Substitutions in a minibinder against a Bacteroidota immunity protein

Target, a contact-dependent growth inhibition system immunity protein (possibly one domain of it): MRLEPNWKFKNLDNLEKTNWAEPPFGSKLVQTIHKLRKVPLNEFEVEDMRIMIGQNISLKFLIPLAIEQLQIDLFVDGDLFEGDLLQAVLEVDDSFWMD

Starting binder, 87 residues: EELSEEKKEQLIQLFFLVFRFFLTQMRRRGEITEEEEEKMLDEIEEKFKEKGPESYREIAEEYLKDEENKKLYYSIMDYIVDMVIEN

This is the structural model for those sequences.
């Protein structure tokens, strides 16, 4: 009964109560990360998940989201290669799994 | 067992790829050779075909000797199984 889907209608800044007030100057990656903080989770594409998970950002929300996608297509790819989402999930900090 | 055949096949593929990831890390750390890695992967794939996805614990005990690797493997698998079987 944790199927209330309202968490996916919210963005990461809302869910995490973060205060990333600084403007996103920098690389395309930095700009993408800041933009994605404002995107509702149900609008994330596979590449969006891969990018954020690869930076170990918001894993509490993004790992469950990614696993749902992997159940649909285990070898789903973002922009890099077949299965790159799965690899990003497995490469997150060990501490996430050991909690 | 209440899982559909499609979900069982997806679990086998996922479990196999997680083992592959772990064996590759063991090779990078020098714990097994490249030849041993390939042989182990072939054996693991065959065991999944014979015994199904439930065999992942037996396989982990056989192939993952280091206690910290096993703990991490089980933590990942428990998380994934809970997510996949979530009501």
């Amino acid at each position: 009964m944790r199927l209330e889907p309202n968490w996916k209608f919210k963005n990461l800044d809302n869910l995490e109560k973060t205060n990333w007030a600084e403007p996103p100057f920098g690389s395309k990656l930095v700009q993408t990360i800041h933009k994605l903080r404002k995107v509702p989770l149900n609008e994330f594409e596979v590449e969006d998940m891969r990018i954020m998970i690869g930076q170990n950002i918001s894993l509490k929300f993004l790992i469950p989201l990614a696993i749902e996608q992997l159940q649909i297509d285990l070898f789903v790819d973002g922009d890099l290669f077949e299965g790159d989402l799965l690899q990003a999930v497995l490469e997150v900090d060990d501490s996430f799994w050991m909690d | 067992e209440e899982l559909s055949e499609e979900k069982k096949e997806q679990l086998i593929q996922l479990f196999f790829l997680v083992f592959r990831f772990f064996l590759t890390q063991m090779r990078r750390r020098g714990e097994i050779t490249e030849e041993e890695e390939e042989k182990m992967l072939d054996e693991i794939e065959e065991k999944f075909k014979e015994k199904g996805p439930e065999s992942y614990r037996e396989i982990a005990e056989e192939y993952l000797k280091d206690e910290e690797n096993k703990k991490l493997y089980y933590s990942i698998m428990d998380y994934i199984v809970d997510m996949v079987i979530e009501n």

The target site is mostly helical, with hydrophobic Ile63, Pro64, Ile67, Leu86, Leu90, Phe96, Trp97 and Met98 alongside polar Gln71, Glu91 and Asp94. Loops contribute Met1, Leu74 and Phe75. The binder meets this surface with helices 1 and 4. All structures and changes in binding here are computed, not measured. Each round alters the incumbent, the best binder so far.

Round 1. With Q10I, F21Y and I76M, predicted binding improves greatly. In helix 1, Ile10 gives up glutamine's hydrogen bond to the backbone of target Gln71, while Tyr21 keeps phenylalanine's contacts with target Leu90 and Glu91. In helix 4, Met76 retains target Trp97 and also reaches Leu90. Flexible methionine may fill that space better, and a hydroxyl may suit the neighboring glutamate, but neither effect is isolated. All three substitutions carry forward.

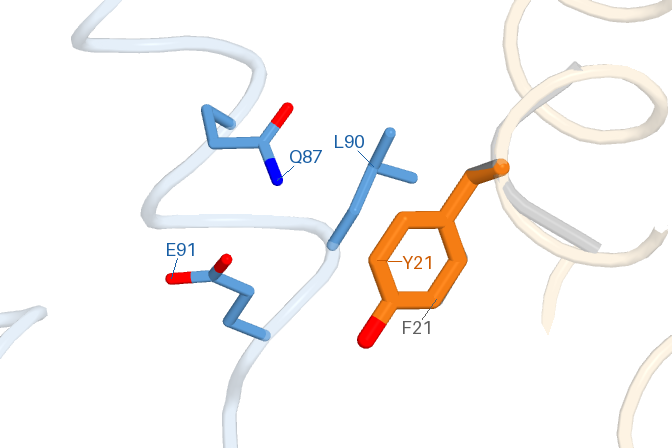
F21Y beside target Gln87, Leu90 and Glu91, with the old side chain gray, the new one orange and target residues blue. Here and below, any dashes link polar atoms that lie close in one sampled model; the discussion ignores those that don't recur across predictions.

Round 2. Provided S75I, Y79F and N87W are present, the binder's hold is expected to loosen sharply. No reliable bound arrangement emerges. In the incumbent, Ser75 rests on target Trp97, Tyr79 lies against target Ile63, Ile67, Phe96 and Trp97, and terminal Asn87 only grazes the site. Losing tyrosine's hydroxyl or adding bulk at either other position could be responsible.

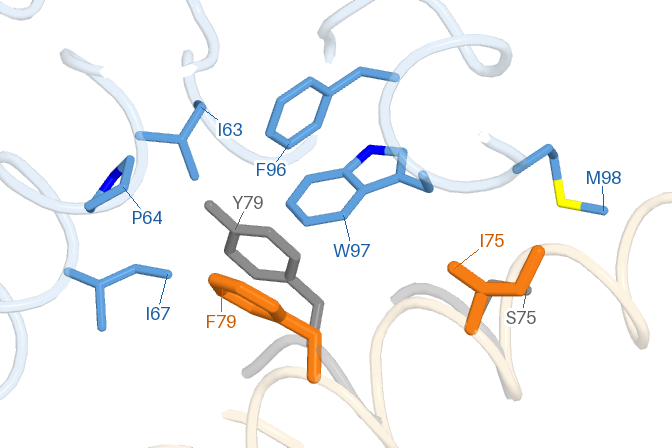
Y79F and S75I overlaid on the incumbent's pose, near target Ile67, Phe96 and Trp97.

Round 3. For Q13D, L17F, V18G and S75T, the computed result is a loss relative to the incumbent. Asp13 and Phe17 keep their partners, but Gly18 nearly loses target Leu90, and binder Leu14 leaves target Leu74. New contacts from Thr75 to target Met98 and binder Ile80 to target Trp97 do not compensate. Glycine removes a side chain and tends to destabilize helices, making it a plausible cause.

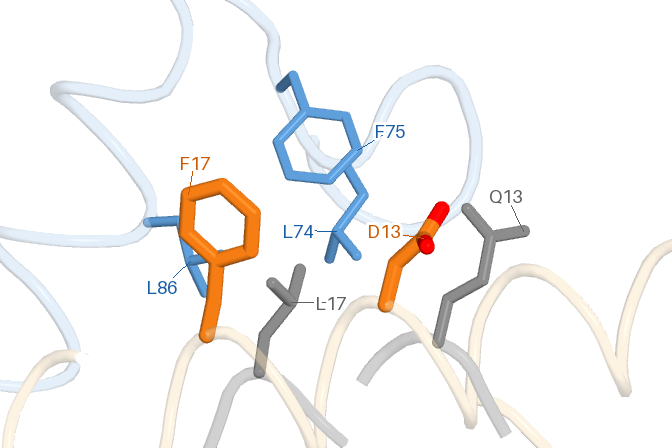
L17F and Q13D with target Leu74, Phe75 and Leu86.

Round 4. In simulations, the Q13K, Y21H and K71E variant is predicted to bind about as favorably as the incumbent. Lys13 still meets target Leu74, and the smaller ring of His21 keeps target Leu90 while losing Glu91. Binder position 71 only brushes target Met98 with either charge, which may explain the tolerance. The incumbent stays.

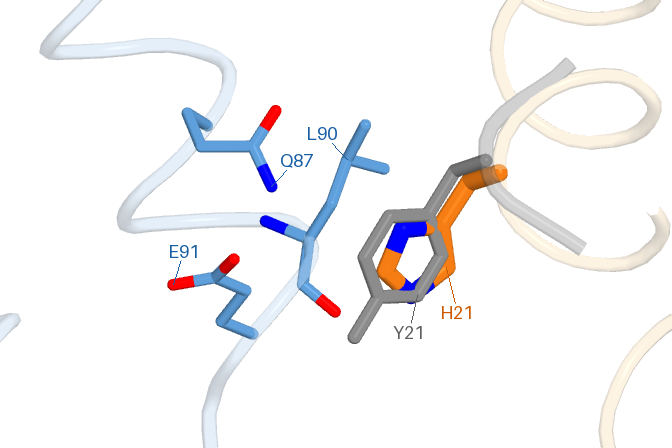
Y21H with target Gln87, Leu90 and Glu91.

Round 5. With L17I, Y21D, Y79W and V84T, predicted binding weakens greatly. The complex cannot be modelled confidently, so the new contacts are unknown. Aspartate replaces a ring beside target Leu90 and acidic Glu91, and tryptophan may crowd the patch Tyr79 occupies. The other two substitutions disturb residues touching target Phe75, Leu86 and Gln71, so blame cannot be assigned.

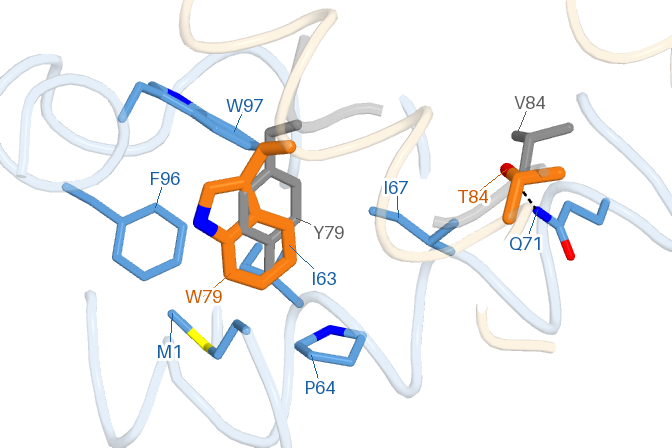
Y79W and V84T near target Ile67, Gln71, Phe96 and Trp97.

Round 6. Given L72Y and V84S, the predicted hold loosens severely. Again the binder has no dependable placement. The incumbent's Leu72 fits against target Asp94, Trp97 and Met98, where tyrosine may be too large. Serine also removes the nonpolar surface that Val84 presents to target Gln71.

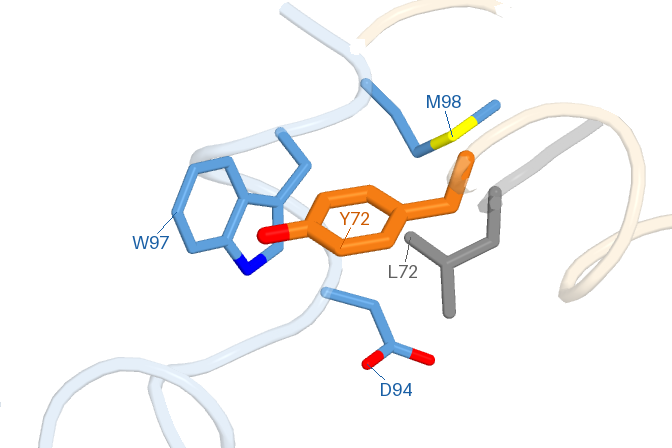
L72Y overlaid on the incumbent's pose, beside target Asp94, Trp97 and Met98.

Round 7. For L14V, V18R, M76L and Y79H, the computed result is a large loss. No trustworthy complex forms. All four original residues touch hydrophobic parts of the target: Leu74, Leu90, Trp97 and the Ile63/Ile67 patch. Shorter side chains could leave gaps there, and arginine puts a charge beside Leu90.

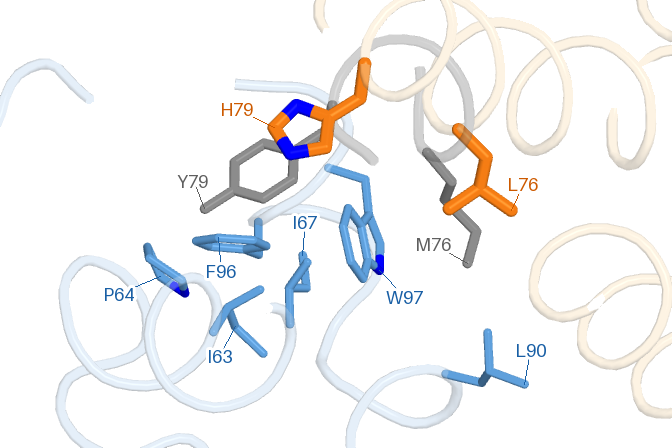
Y79H and M76L overlaid on the incumbent's pose, near target Ile67, Leu90, Phe96 and Trp97.

Round 8. In simulations, the I12V and L17E variant is predicted to bind more favorably than the incumbent. Position 12 has no steady target contact before or after, and Glu17 touches target Phe75 and Leu86 just as leucine did. Glutamate's methylenes may supply the packing while its charge faces solvent, but the contacts do not explain the gain. Both substitutions are kept.

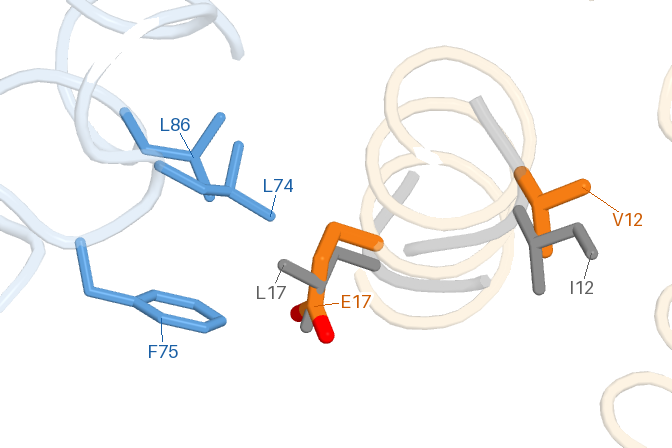
L17E and I12V, with target Leu74, Phe75 and Leu86.

Round 9. With K7L, Y21N and L72A, predicted binding falls steeply. Leu7 cannot make lysine's hydrogen bond to target Gln71. Asn21 keeps target Leu90 but loses Glu91, and Ala72 touches only target Asp94, losing Trp97 and Met98. Since His21 shed Glu91 without evident cost, the losses at positions 7 and 72 look more suspect.

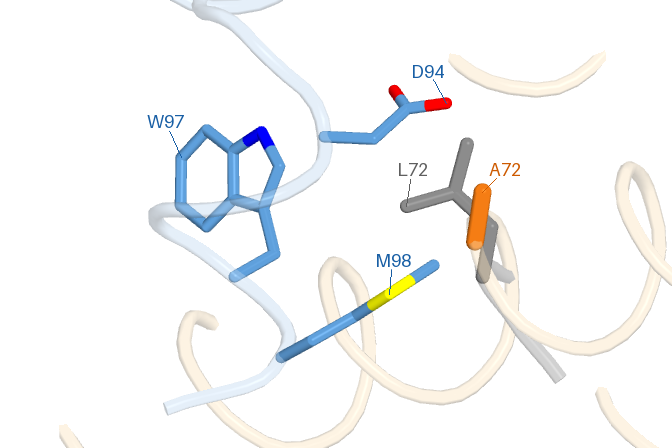
L72A with target Asp94, Trp97 and Met98.

Round 10. Provided E1M, E68Y and M83Q are present, the binder's hold is expected to stay about level. Position 1 remains out of steady contact. Unlike glutamate, Tyr68 engages the target, hydrogen bonding to Asp94 and packing against it and Met98. Gln83 keeps methionine's contacts with target Pro64 and Ile67, though its polarity might offset a benefit from Tyr68. None is retained.

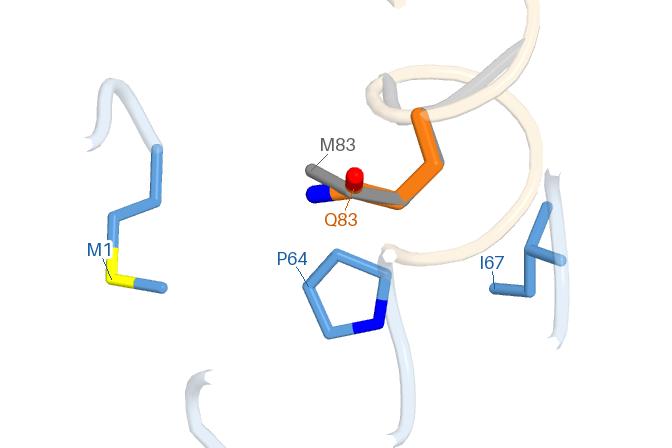
M83Q with target Met1, Pro64 and Ile67.

Round 11. For E17K and M76P, the computed result is a heavy loss. The binder's position becomes uncertain. Proline lacks the backbone NH a helix needs and probably distorts helix 4 where Met76 meets target Trp97. The charge reversal beside target Phe75 and Leu86 cannot be judged separately.

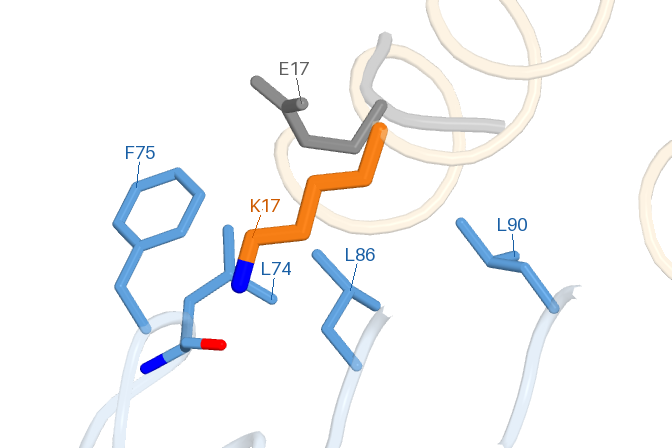
E17K overlaid on the incumbent's pose, near target Leu74, Phe75, Leu86 and Leu90.

Round 12. In simulations, the L72Y and S75D variant is predicted to bind far less favorably than the incumbent. Tyr72 gains hydrogen bonds to target Asp94 and the Leu90 backbone but loses Met98. Asp75 lies against target Trp97 and Met98, and binder Glu17 picks up target Leu74. The added contacts may be outweighed by crowding from the ring or by the cost of shielding aspartate from water.

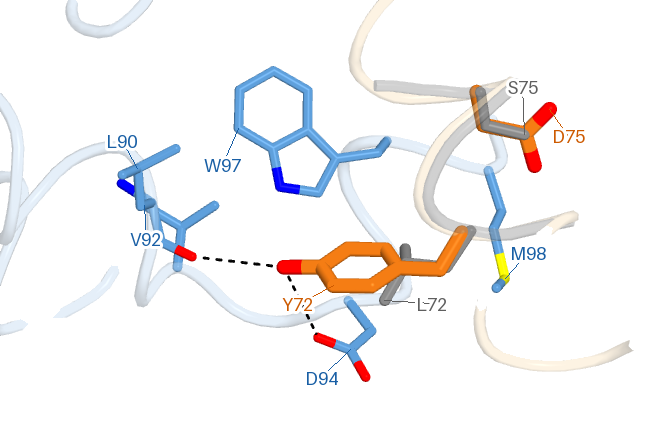
L72Y and S75D with target Leu90, Asp94, Trp97 and Met98.

Round 13. With E17M and K71D, predicted binding weakens. Met17 preserves the contacts with target Phe75 and Leu86, so a more hydrophobic residue brings no new partners. Short Asp71 scarcely reaches target Met98, which lysine packs against in this incumbent. Either substitution could account for the decline.

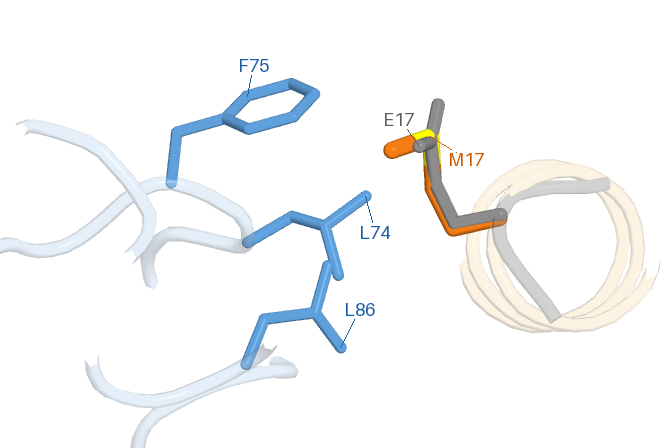
E17M with target Leu74, Phe75 and Leu86.

Round 14. Given E17M, Y79F and V84L, the predicted hold loosens greatly. Met17 keeps its partners, Leu84 stays on target Gln71, and Phe79 adds target Pro64 to tyrosine's contacts. These contacts offer no explanation. The drop exceeds that of round 13, which shares E17M, hinting that the missing hydroxyl or the larger residue at 84 is costly.

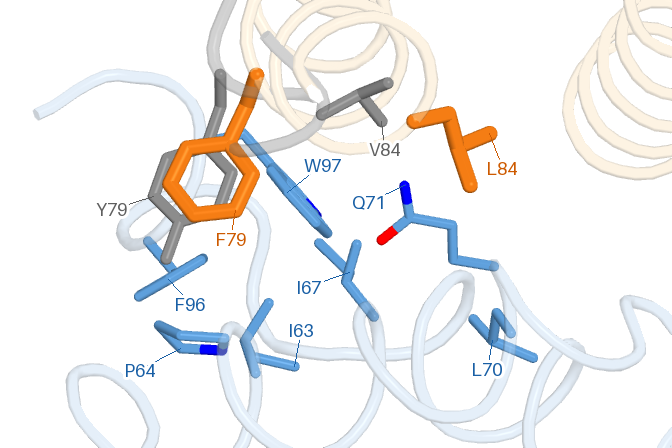
Y79F and V84L near target Pro64, Ile67, Gln71, Phe96 and Trp97.

Round 15. For E68Y, Y73F, S75N and E86L, the computed result is a gain over the incumbent. Tyr68 again bonds to target Asp94 and packs on Met98. Asn75 keeps serine's contact with target Trp97 and adds a hydrogen bond to its backbone, as a neutral amide readily can. Phe73 and Leu86 of the binder make no steady target contact. The new bonds are plausible contributors, although E68Y brought no net gain in round 10. All four carry forward.

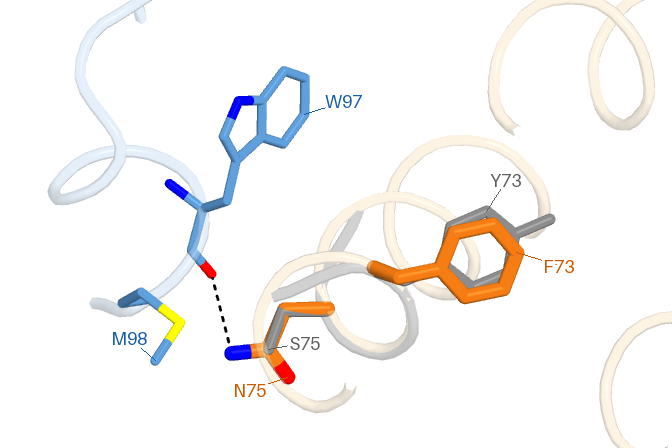
S75N and Y73F, with target Trp97 and Met98.

Round 16. In simulations, the L23I, D82E and I85A variant is predicted to bind about as well as the incumbent. Positions 23 and 85 stay clear of the target. The longer Glu82 reaches the backbone of target Met1, but a hydrogen bond to a probably mobile chain end may be worth little. The incumbent stands.

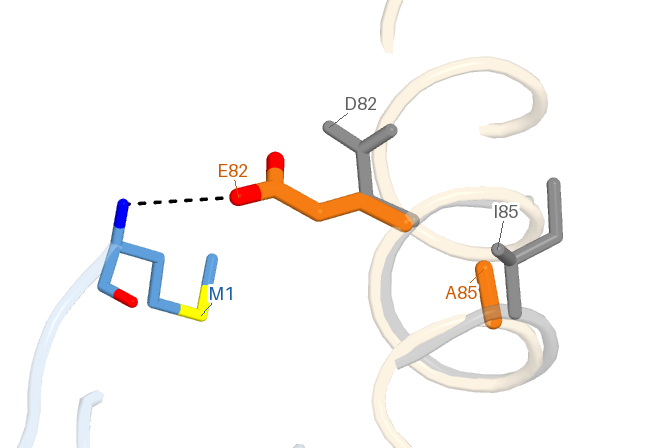
D82E and I85A, with target Met1.

Round 17. With N75D and M83K, predicted binding weakens drastically. No credible bound arrangement remains. Aspartate lacks the amide donor that probably bonds Asn75 to the backbone of target Trp97, and lysine brings charge to nonpolar target Pro64 and Ile67. Either could be damaging.

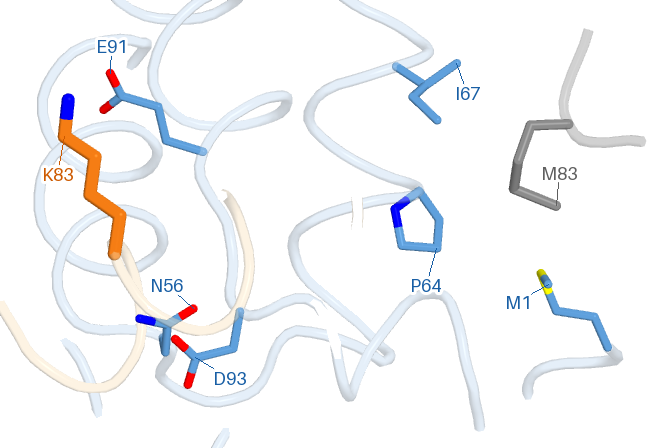
M83K overlaid on the incumbent's pose, near target Met1, Pro64 and Ile67.

The best design is the round 15 variant, combining the substitutions from rounds 1, 8 and 15. It has a confidently modelled interface and is predicted to bind far better than the starting binder.

Final binder: EELSEEKKEILVQLFFEVFRYFLTQMRRRGEITEEEEEKMLDEIEEKFKEKGPESYREIAEEYLKDEYNKKLFYNMMDYIVDMVILN

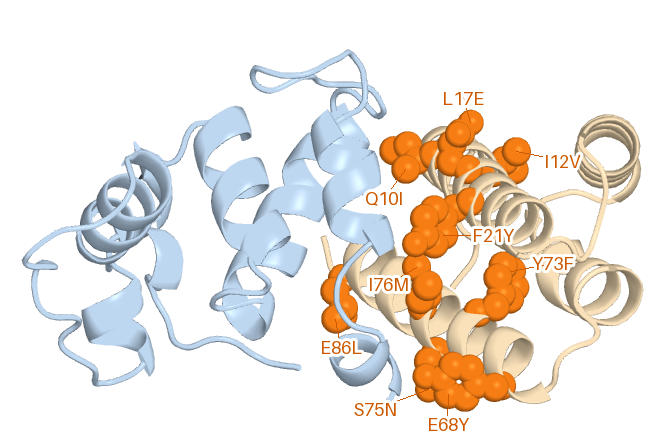
The final complex, with the target pale blue, the binder pale orange and side chains that differ from the start as orange spheres.

The predictions favor a hydrophobic core on binder helix 4: Leu72 and Met76 against target Trp97, Tyr79 on the Ile63/Ile67/Phe96 patch, and Val84 beside Gln71. Binder position 83 suits a long, uncharged side chain, methionine or glutamine. Nearby, they favor neutral hydrogen bonders, with Tyr68 facing target Asp94 and Asn75 facing the Trp97 backbone. On helix 1, they favor Lys7 and Ile10 at target Gln71, Leu14 at Leu74, Glu17 at Phe75 and Leu86, and a ring at position 21 over Leu90.

The predictions disfavor shrinking or enlarging Leu72, replacing Tyr79 or Val84, aspartate at 75, lysine at 83, and glycine or proline in the contacting helices. Because every substitution is tested alongside others, these preferences remain inferences, and extra contacts alone do not ensure better predicted binding.